Side-chain swaps in a minibinder against GumN

The binder covered a largely helical patch on GumN, a polysaccharide biosynthesis protein from Marinobacterium. Along those helices, methionine and leucine side chains lay among glutamines and small residues, with loops bordering the patch. All structures and outcomes here were predicted by computer, and none came from an experiment.

Target sequence: MLFCAPPLWAQSPVWRIADGSSVLYLGATVHMLRPGDLPLPGVFDEVYAQSDVLLFEADLGALAQPDVQGLIAQGMVYADGGSLSEHVSESTWQRLERYAVSHGLAPQMLQPLRPSGVFLTLLGIEMMRLGATEEGVDMRLYRQALDDGKPVIGLETIEQHLEYLFSMGEEDPDLFMTQVLDELEVDSAMLDTLIDAWRRGDEAVLYDELVLQLKLEYEPLYRTLVLERNRLWWSQIEALLHSPQTELVLVGAAHLVGPDGLLSRARGLGFTVEAMQ

Starting binder, 94 residues: DDDLDVDITLEDNIVEVTVTLDEDSDIEVENLRVFVFAIDDDGDEFPALPLNVWSFAGNTFTFYSVYPKADDDIDSIRVIVKDADGDVLWEEDI

Predicted complex (target, then binder):
């Protein structure tokens, strides 16, 4: 009685989804890991060992190939010599210029970049500033699966994944750039809060930190980046729940938590959902 | 023991730098660092913007940067390859 145990799913970033004898694990990934955030929670080792196949958001093997990385680089820039300042309002461009100058960047270096290119590049700069390096959760487990000869599957084809990537911010560049610039001010304390919530599987904190502002203030982006992808994935995940294999599905924490998340979807359909320890 | 080949491709304002280590190199490909600068006609250096895109394949590392090739003031591109300790392994202006 000295302590009241928290709910099982509040103790790790991995949930067990079951329907009778069929079992699937949903594991939350985070984009930024610092050396001090390692090792990963031990639950990943436990469920990895129990799983016959790993699933990731995309085909990580294909993404790692030099030719696909080259396509991603080409998709980040305007192919016809276009300029970012021609695709955003003057006030948005001035904000981008101020960001560039404050980080020691020549603003003209941003001009060849499409909105998705700006996002990916500036995110990388901020991750480096915070000491986030190397590989996240998904790439670490992917490499282990390759070494062990464990099958891996992408929930999205390469074509689907690249289409999401290259279309980011094209519908409303000003809205997208505003959201990107608002979100780039992550400091170490904010990252500590996120990583701690992730380690505990704290759905409420993860929802508040990763999803709520996007959903309330940037609804068109929330629809395309979260809702539509979750719908694409759920039909595959539900099919796997009827298979005799045990699967480990690894997706970003933002896709799992909240009323539109995959955990709520599973609960609403009557599956048993238990946080792993 | 630091024999390496550097291939550079310039297209659509992208600098693609591919570094291939000799088979008997003591350097791990993951420890390579690539730096790209645009050099203006006054000789001043401006860091090119590294893209958050890169790959490893065996003993080969590929790195991508953006430079404003259409800018009339850019005279050349400087590429520097360093090890993790900051020692220069390769440097050229193109």
């Amino acid at each position: 009685m000295l302590f009241c145990a928290p709910p099982l799913w509040a103790q790790s970033p991995v949930w067990r989804i079951a329907d009778g004898s069929s079992v699937l694990y949903l594991g939350a990934t985070v984009h930024m890991l610092r050396p001090g955030d390692l090792p990963l929670p031990g639950v990943f080792d436990e469920v990895y060992a129990q799983s016959d196949v790993l699933l990731f958001e995309a085909d990580l093997g294909a993404l790692a190939q030099p030719d696909v990385q080259g396509l991603i680089a080409q998709g980040m820039v305007y192919a016809d010599g276009g300029s970012l300042s021609e695709h955003v309002s003057e006030s948005t461009w001035q904000r981008l210029e101020r960001y560039a100058v404050s980080h020691g960047l020549a603003p003209q270096m941003l001009q060849p970049l499409r909105p998705s290119g700006v996002f990916l590049t500036l995110l990388g700069i901020e991750m480096m500033r915070l000491g986030a390096t190397e590989e996240g959760v998904d790439m670490r487990l992917y490499r282990q699966a390759l070494d062990d000869g464990k099958p891996v599957i992408g929930l999205e084809t390469i074509e689907q994944h690249l289409e999401y990537l290259f279309s980011m911010g094209e519908e409303d560049p000003d809205l997208f750039m505003t959201q990107v610039l608002d979100e780039l001010e992550v400091d170490s304390a904010m990252l500590d809060t996120l990583i701690d919530a992730w380690r505990r599987g704290d759905e409420a904190v993860l929802y508040d930190e990763l999803v709520l502002q996007l959903k309330l203030e940037y609804e068109p982006l929330y629809r395309t980046l979260v809702l539509e992808r979750n719908r694409l994935w759920w039909s595959q995940i539900e099919a796997l729940l009827h298979s005799p294999q045990t699967e480990l599905v690894l997706v970003g924490a933002a896709h799992l938590v909240g009323p539109d998340g995959l955990l709520s979807r599973a609960r609403g359909l009557g599956f048993t959902v238990e946080a792993m320890q | 023991d630091d024999d390496l080949d550097v291939d550079i491709t310039l297209e659509d304002n992208i600098v693609e730098v591919t570094v291939t280590l000799d088979e008997d190199s003591d350097i791990e490909v993951e420890n390579l660092r690539v730096f790209v600068f645009a050099i203006d006609d006054d000789g001043d250096e401006f860091p090119a913007l590294p893209l958050n895109v890169w790959s490893f394949a065996g003993n080969t590392f590929t790195f991508y940067s953006v430079y404003p090739k259409a800018d009339d003031d850019i005279d050349s591109i400087r590429v520097i390859v360093k090890d993790a300790d900051g020692d220069v392994l390769w440097e050229e202006d193109i």

Each step was made on the best design so far and compared with it. Residues belong to the binder unless marked as the target's.

The first step was P47E+L49V. P47, on strand 4, grazed target M109, while the loop residue L49 rested against target L105, M109 and T121. The design ranked worse and was dropped. E47 still only grazed target M109, and V49 kept that methionine as its sole partner. Valine, a carbon shorter than leucine, probably could not span this nonpolar patch.

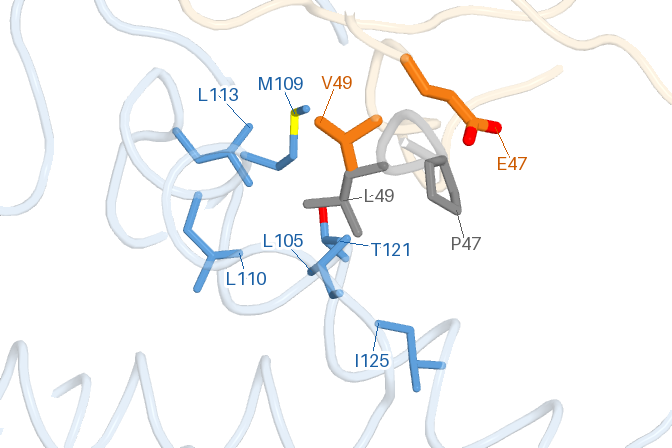
P47E+L49V near target L105, M109 and T121, with old side chains gray, new ones orange and target residues blue. Here and below, any dashes link polar atoms that lie close in one sampled model; the description keeps to bonds found in a majority of the models.

Y67L+D71R changed two loop residues that lightly touched target P112 and Q108, respectively. Computed binding went down, so the starting design stayed. L67 remained at the edge of target P112, R71 found no steady partner, and L49 shifted from target L105 to L113. These small differences did not explain the decline.

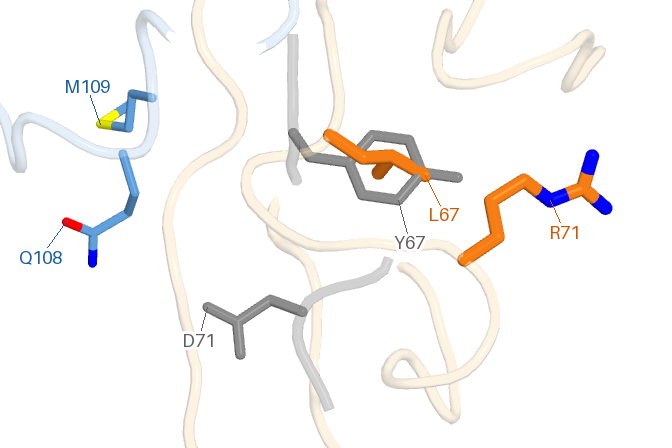
Y67L+D71R with target Q108 and M109.

Next came F46I+A70N. F46, on strand 4, brushed target M109, and A70, in a loop, had no lasting contact. The modelled interface improved, and both swaps were kept. Neither new side chain steadily touched the target. L49 again traded target L105 for L113, but that had also accompanied the previous loss, so the contacts left the gain unexplained.

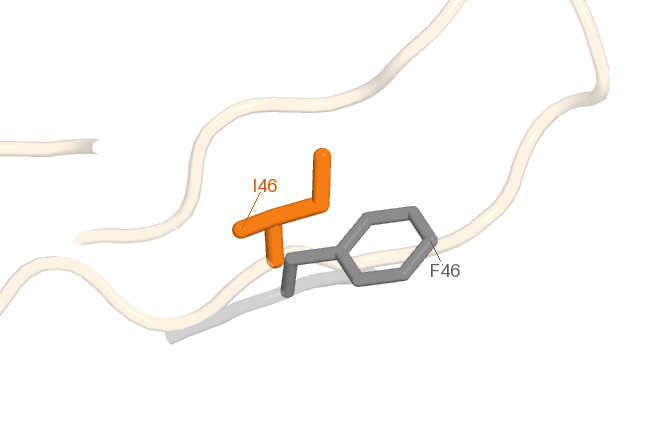
F46I, with the old binder laid onto the new pose and no target residue near enough to draw.

In I14L+P47E, the strand 2 residue I14 had been lying against target A73, Q74 and V77, while P47 skimmed target M109. This pair ranked better and was carried forward. L14 retained only target Q74, E47 stayed marginal, and Y64 lost a hydrogen bond to the backbone of target P66. The contacts offered no clear reason for the improvement, but the acceptance of E47 pointed to L49V as the likelier culprit in the first step.

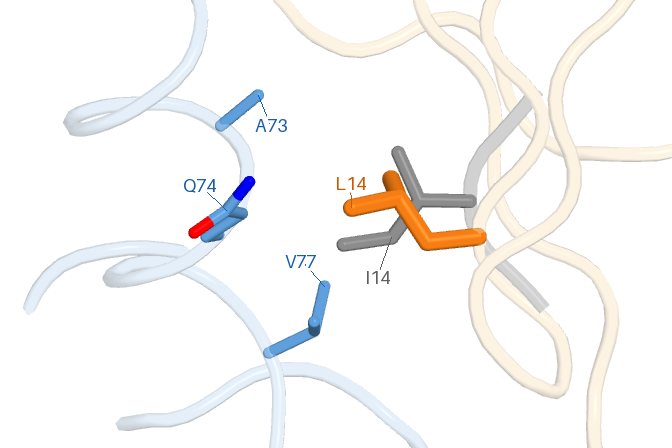
I14L beside target A73, Q74 and V77.

L51M+V66W altered two nonpolar contacts: loop residue L51 sat on target A73 and M76, and V66, on strand 6, met target V77 and P112. The pair was predicted to destabilize the complex severely and was discarded. The binder could no longer be placed with confidence. Tryptophan may have been too large for the valine's space, though the more flexible methionine could also have contributed.

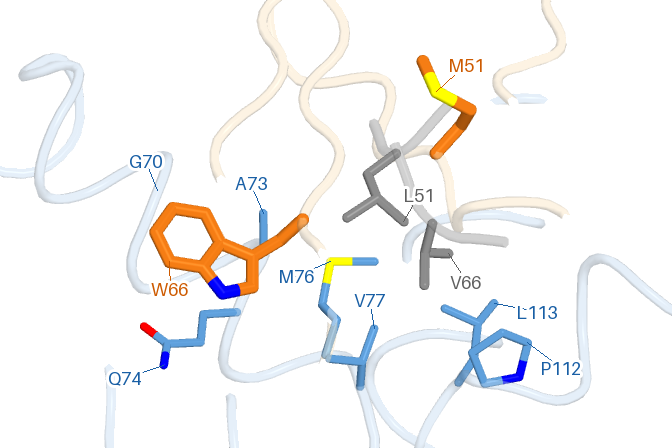
L51M+V66W among target A73, M76, V77 and P112.

The following step was E11N+Y64L. E11, on strand 1, hydrogen-bonded to target Q74, and Y64, on strand 6, lay across target Q69, G70 and A73. Computed binding fell sharply, and neither swap was kept. The shorter N11 hardly reached target Q74, and L64 lost target G70. Elsewhere, L14 picked up target A73, and S55 exchanged packing on target P66 for a hydrogen bond to the backbone of target A64. Glycine leaves a flat spot on a helix, which an aromatic ring plausibly covered better than branched leucine did.

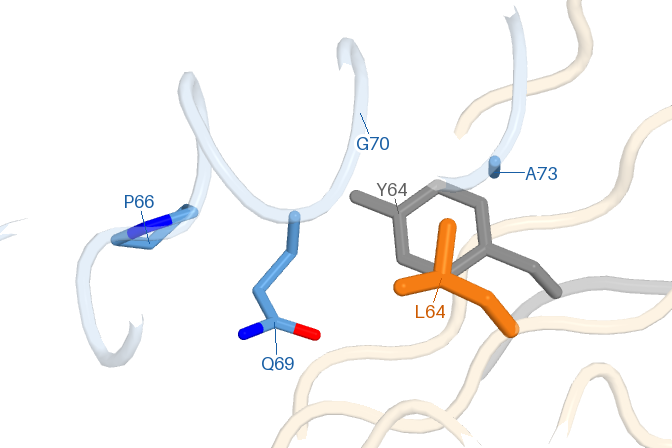
Y64L facing target P66, Q69, G70 and A73.

Y64L+V66L replaced both the ring over target Q69, G70 and A73 and the valine against target V77 and P112. It ranked far worse and was set aside. No reliable binding arrangement emerged. Losing the ring was again a suspect, although crowding by a larger residue at position 66 was also possible.

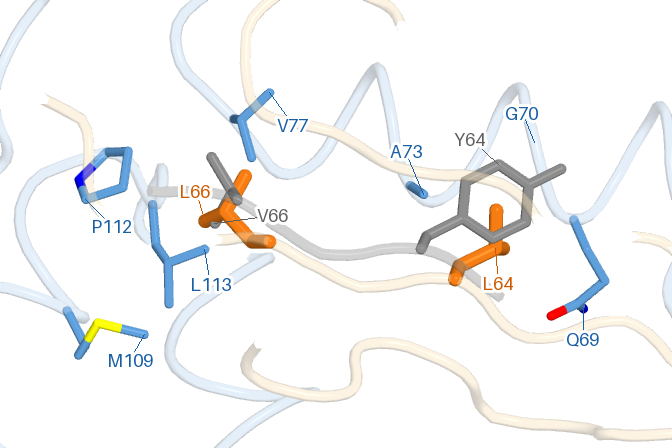
Y64L+V66L with target G70, A73, V77 and P112.

N52P+V53A changed adjacent loop residues. N52 hydrogen-bonded to the backbone of target L120, and V53 contacted target Q69, I72 and M76. The swaps were predicted to stabilize the complex and entered the best design so far. P52 nestled against target M76, L120 and T121, while A53 and L14 both met target A73. Proline restricts the backbone and offers a nonpolar ring, so a firmer, closer-fitting loop may have outweighed the lost hydrogen bond. The two swaps' shares could not be separated.

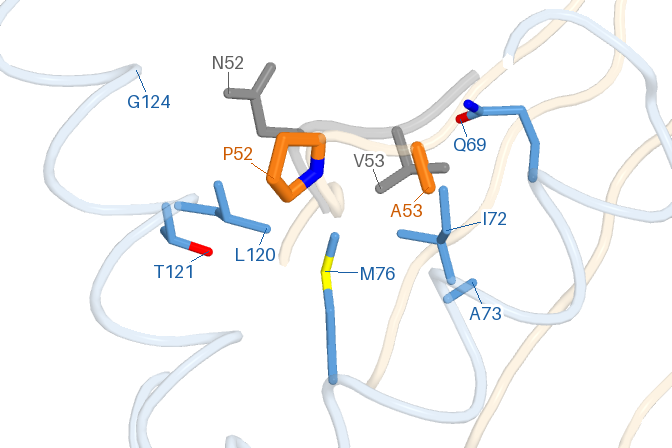
N52P+V53A near target Q69, A73, M76, L120 and T121.

L49F+L51F put aromatic rings into the same loop, where L49 touched target M109 and L113, and L51 touched target A73 and M76. The modelled interface deteriorated, so both leucines stayed. The binder adopted a different pose, with F49 only grazing target M109 and the backbone of F51 hydrogen-bonding to target T121. The rings were perhaps too bulky for the original fit.

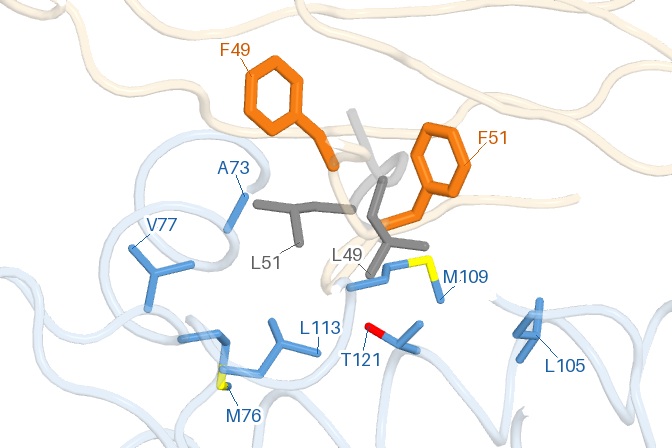
L49F+L51F among target A73, M76, M109, L113 and T121.

Then came E47N+A53H, at a glutamate that brushed target M109 and an alanine seated on target A73. Computed binding dropped steeply, and the pair was rejected. N47 remained peripheral, while H53 left target A73 and only skimmed target Q69. S55 lost target P66, and F56 gained target A64. Histidine probably needed more room than alanine or valine had, displacing the neighbouring residues.

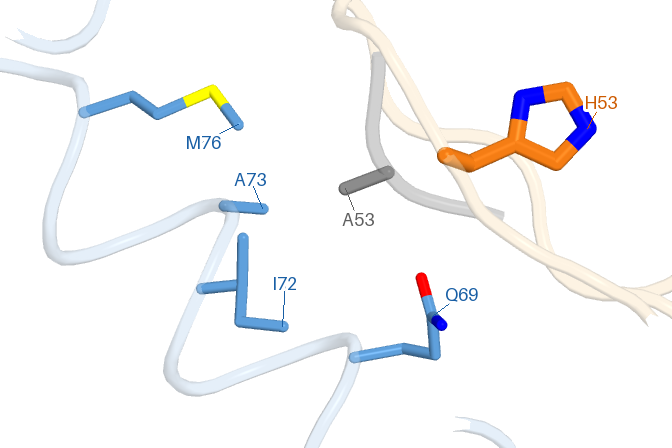
A53H beside target Q69, I72, A73 and M76.

A48V+Y64L combined a swap at a loop alanine, in faint contact with target M109, with removal of the tyrosine covering target Q69, G70 and A73. The design ranked far worse and went no further. With no trustworthy pose, its contacts could not be read. Y64L had now fared badly with three different partners, making it the likely common cause.

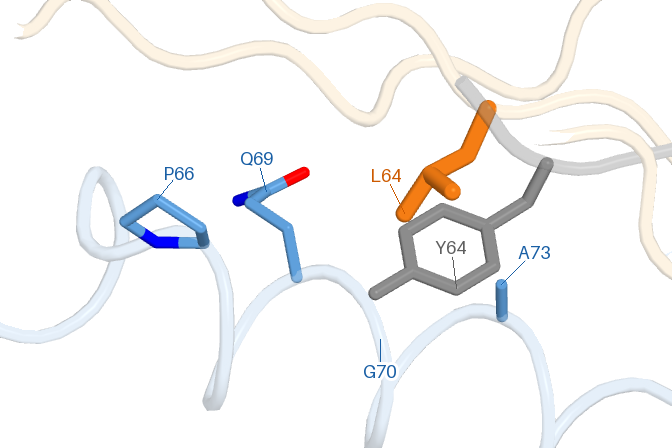
Y64L against target P66, Q69, G70 and A73.

In D12G+I77L, the loop residue D12 sat near target D80, another negative charge, while I77, on strand 7, had no steady target contact. Computed binding was essentially unchanged, and the swaps were not adopted. Neither new residue engaged the target. The charge repulsion may have cost little, or glycine's flexibility may have offset its removal.

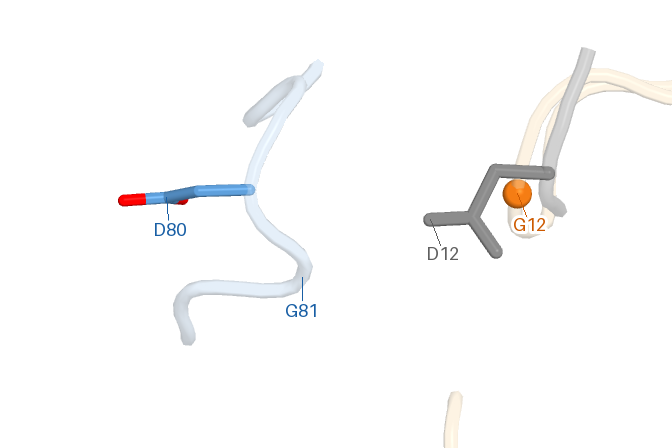
D12G near target D80 and G81.

P52D+Y64K introduced charges where proline met target M76, L120 and T121 and tyrosine met target Q69, G70 and A73. It was predicted to destabilize the complex greatly and was dropped. The binder's placement became uncertain. Burying a charge without an opposite partner is costly, which may have applied at either site.

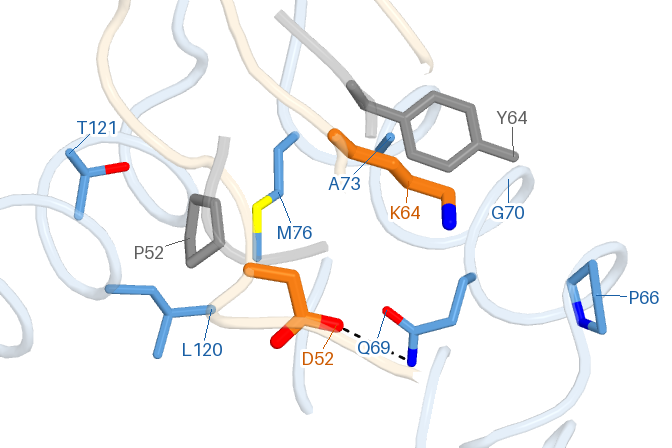
P52D+Y64K with target G70, A73, M76, L120 and T121.

L51F+K69Y changed the leucine on target A73 and M76, along with a loop lysine that just reached target G81. The result ranked worse and was not retained. F51 added target V77 and L113, Y69 leaned on target G81, and N13 gained packing on target P112 and hydrogen bonds to the backbone of target Y78 and G82. However, L49, Y64 and V66 lost target L113, Q69 and V77, respectively. Both designs containing F51 had declined, hinting that leucine fitted better even though the ring could touch more.

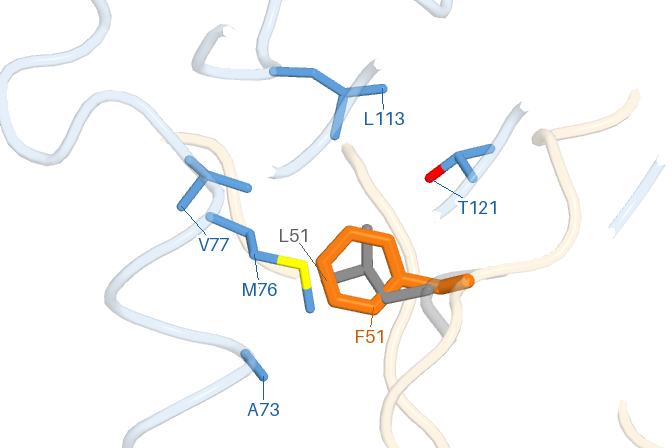
L51F among target A73, M76, V77 and L113.

A48L was a single swap at the loop alanine that skimmed target M109. Computed binding went up, and the swap was kept. L48 now packed against that methionine, D12 met target A79, and N13 contacted target V77 and hydrogen-bonded to the backbone of target Y78. Leucine's longer nonpolar side chain probably closed a gap that alanine had left. L49, Y64 and V66 gave up the same contacts as in the previous step, so those losses alone seemed not to decide either outcome.

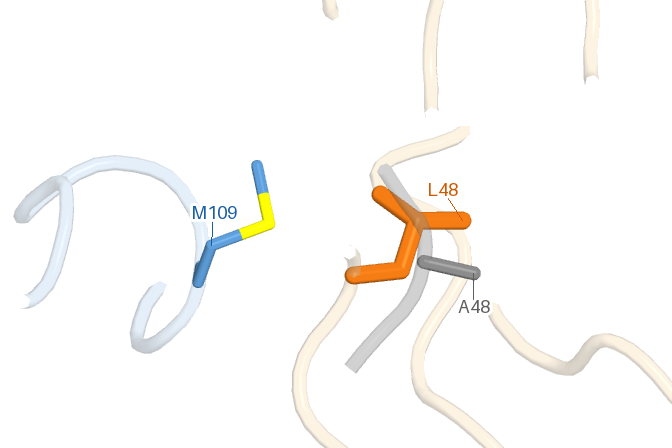
A48L beside target M109.

That design was the best overall. It carried I14L+F46I+P47E+A48L+N52P+V53A+A70N, ranked far better than the start, and had a confidently predicted interface.

Final binder: DDDLDVDITLEDNLVEVTVTLDEDSDIEVENLRVFVFAIDDDGDEIELLPLPAWSFAGNTFTFYSVYPKNDDDIDSIRVIVKDADGDVLWEEDI

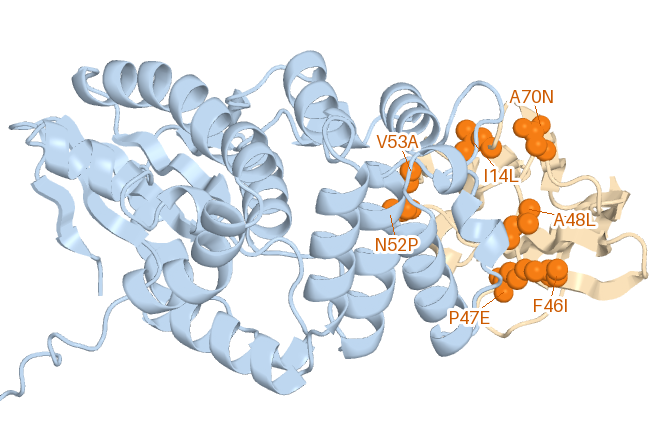
The final complex, with the target pale blue, the binder pale orange and side chains that differ from the start as orange spheres.

Against this target, the predictions favored a closely fitted nonpolar loop. Leucines at 48 and 49 covered target M109, L51 sat on target A73 and M76, P52 reached target M76, L120 and T121, and a small A53 met target A73. Of the retained swaps, only A48L was tested alone. Beside the loop, the predictions favored tyrosine at 64 over target G70 and A73, and compact valine at 66 by target P112, with L14 resting on target A73 and Q74. Hydrogen bonds completed the interface: N13 to the backbone of target Y78 and G82, N70 to that of target G81, and the backbone of W54 to target Q69.

The changes to avoid, all inferred from paired swaps, were losing the ring at 64, shortening 49, placing aromatic rings at 49, 51 or 53, enlarging 66, and putting charge at 52 or 64. Side chains sized to their sites appeared to serve predicted binding better than added bulk or extra contacts as such.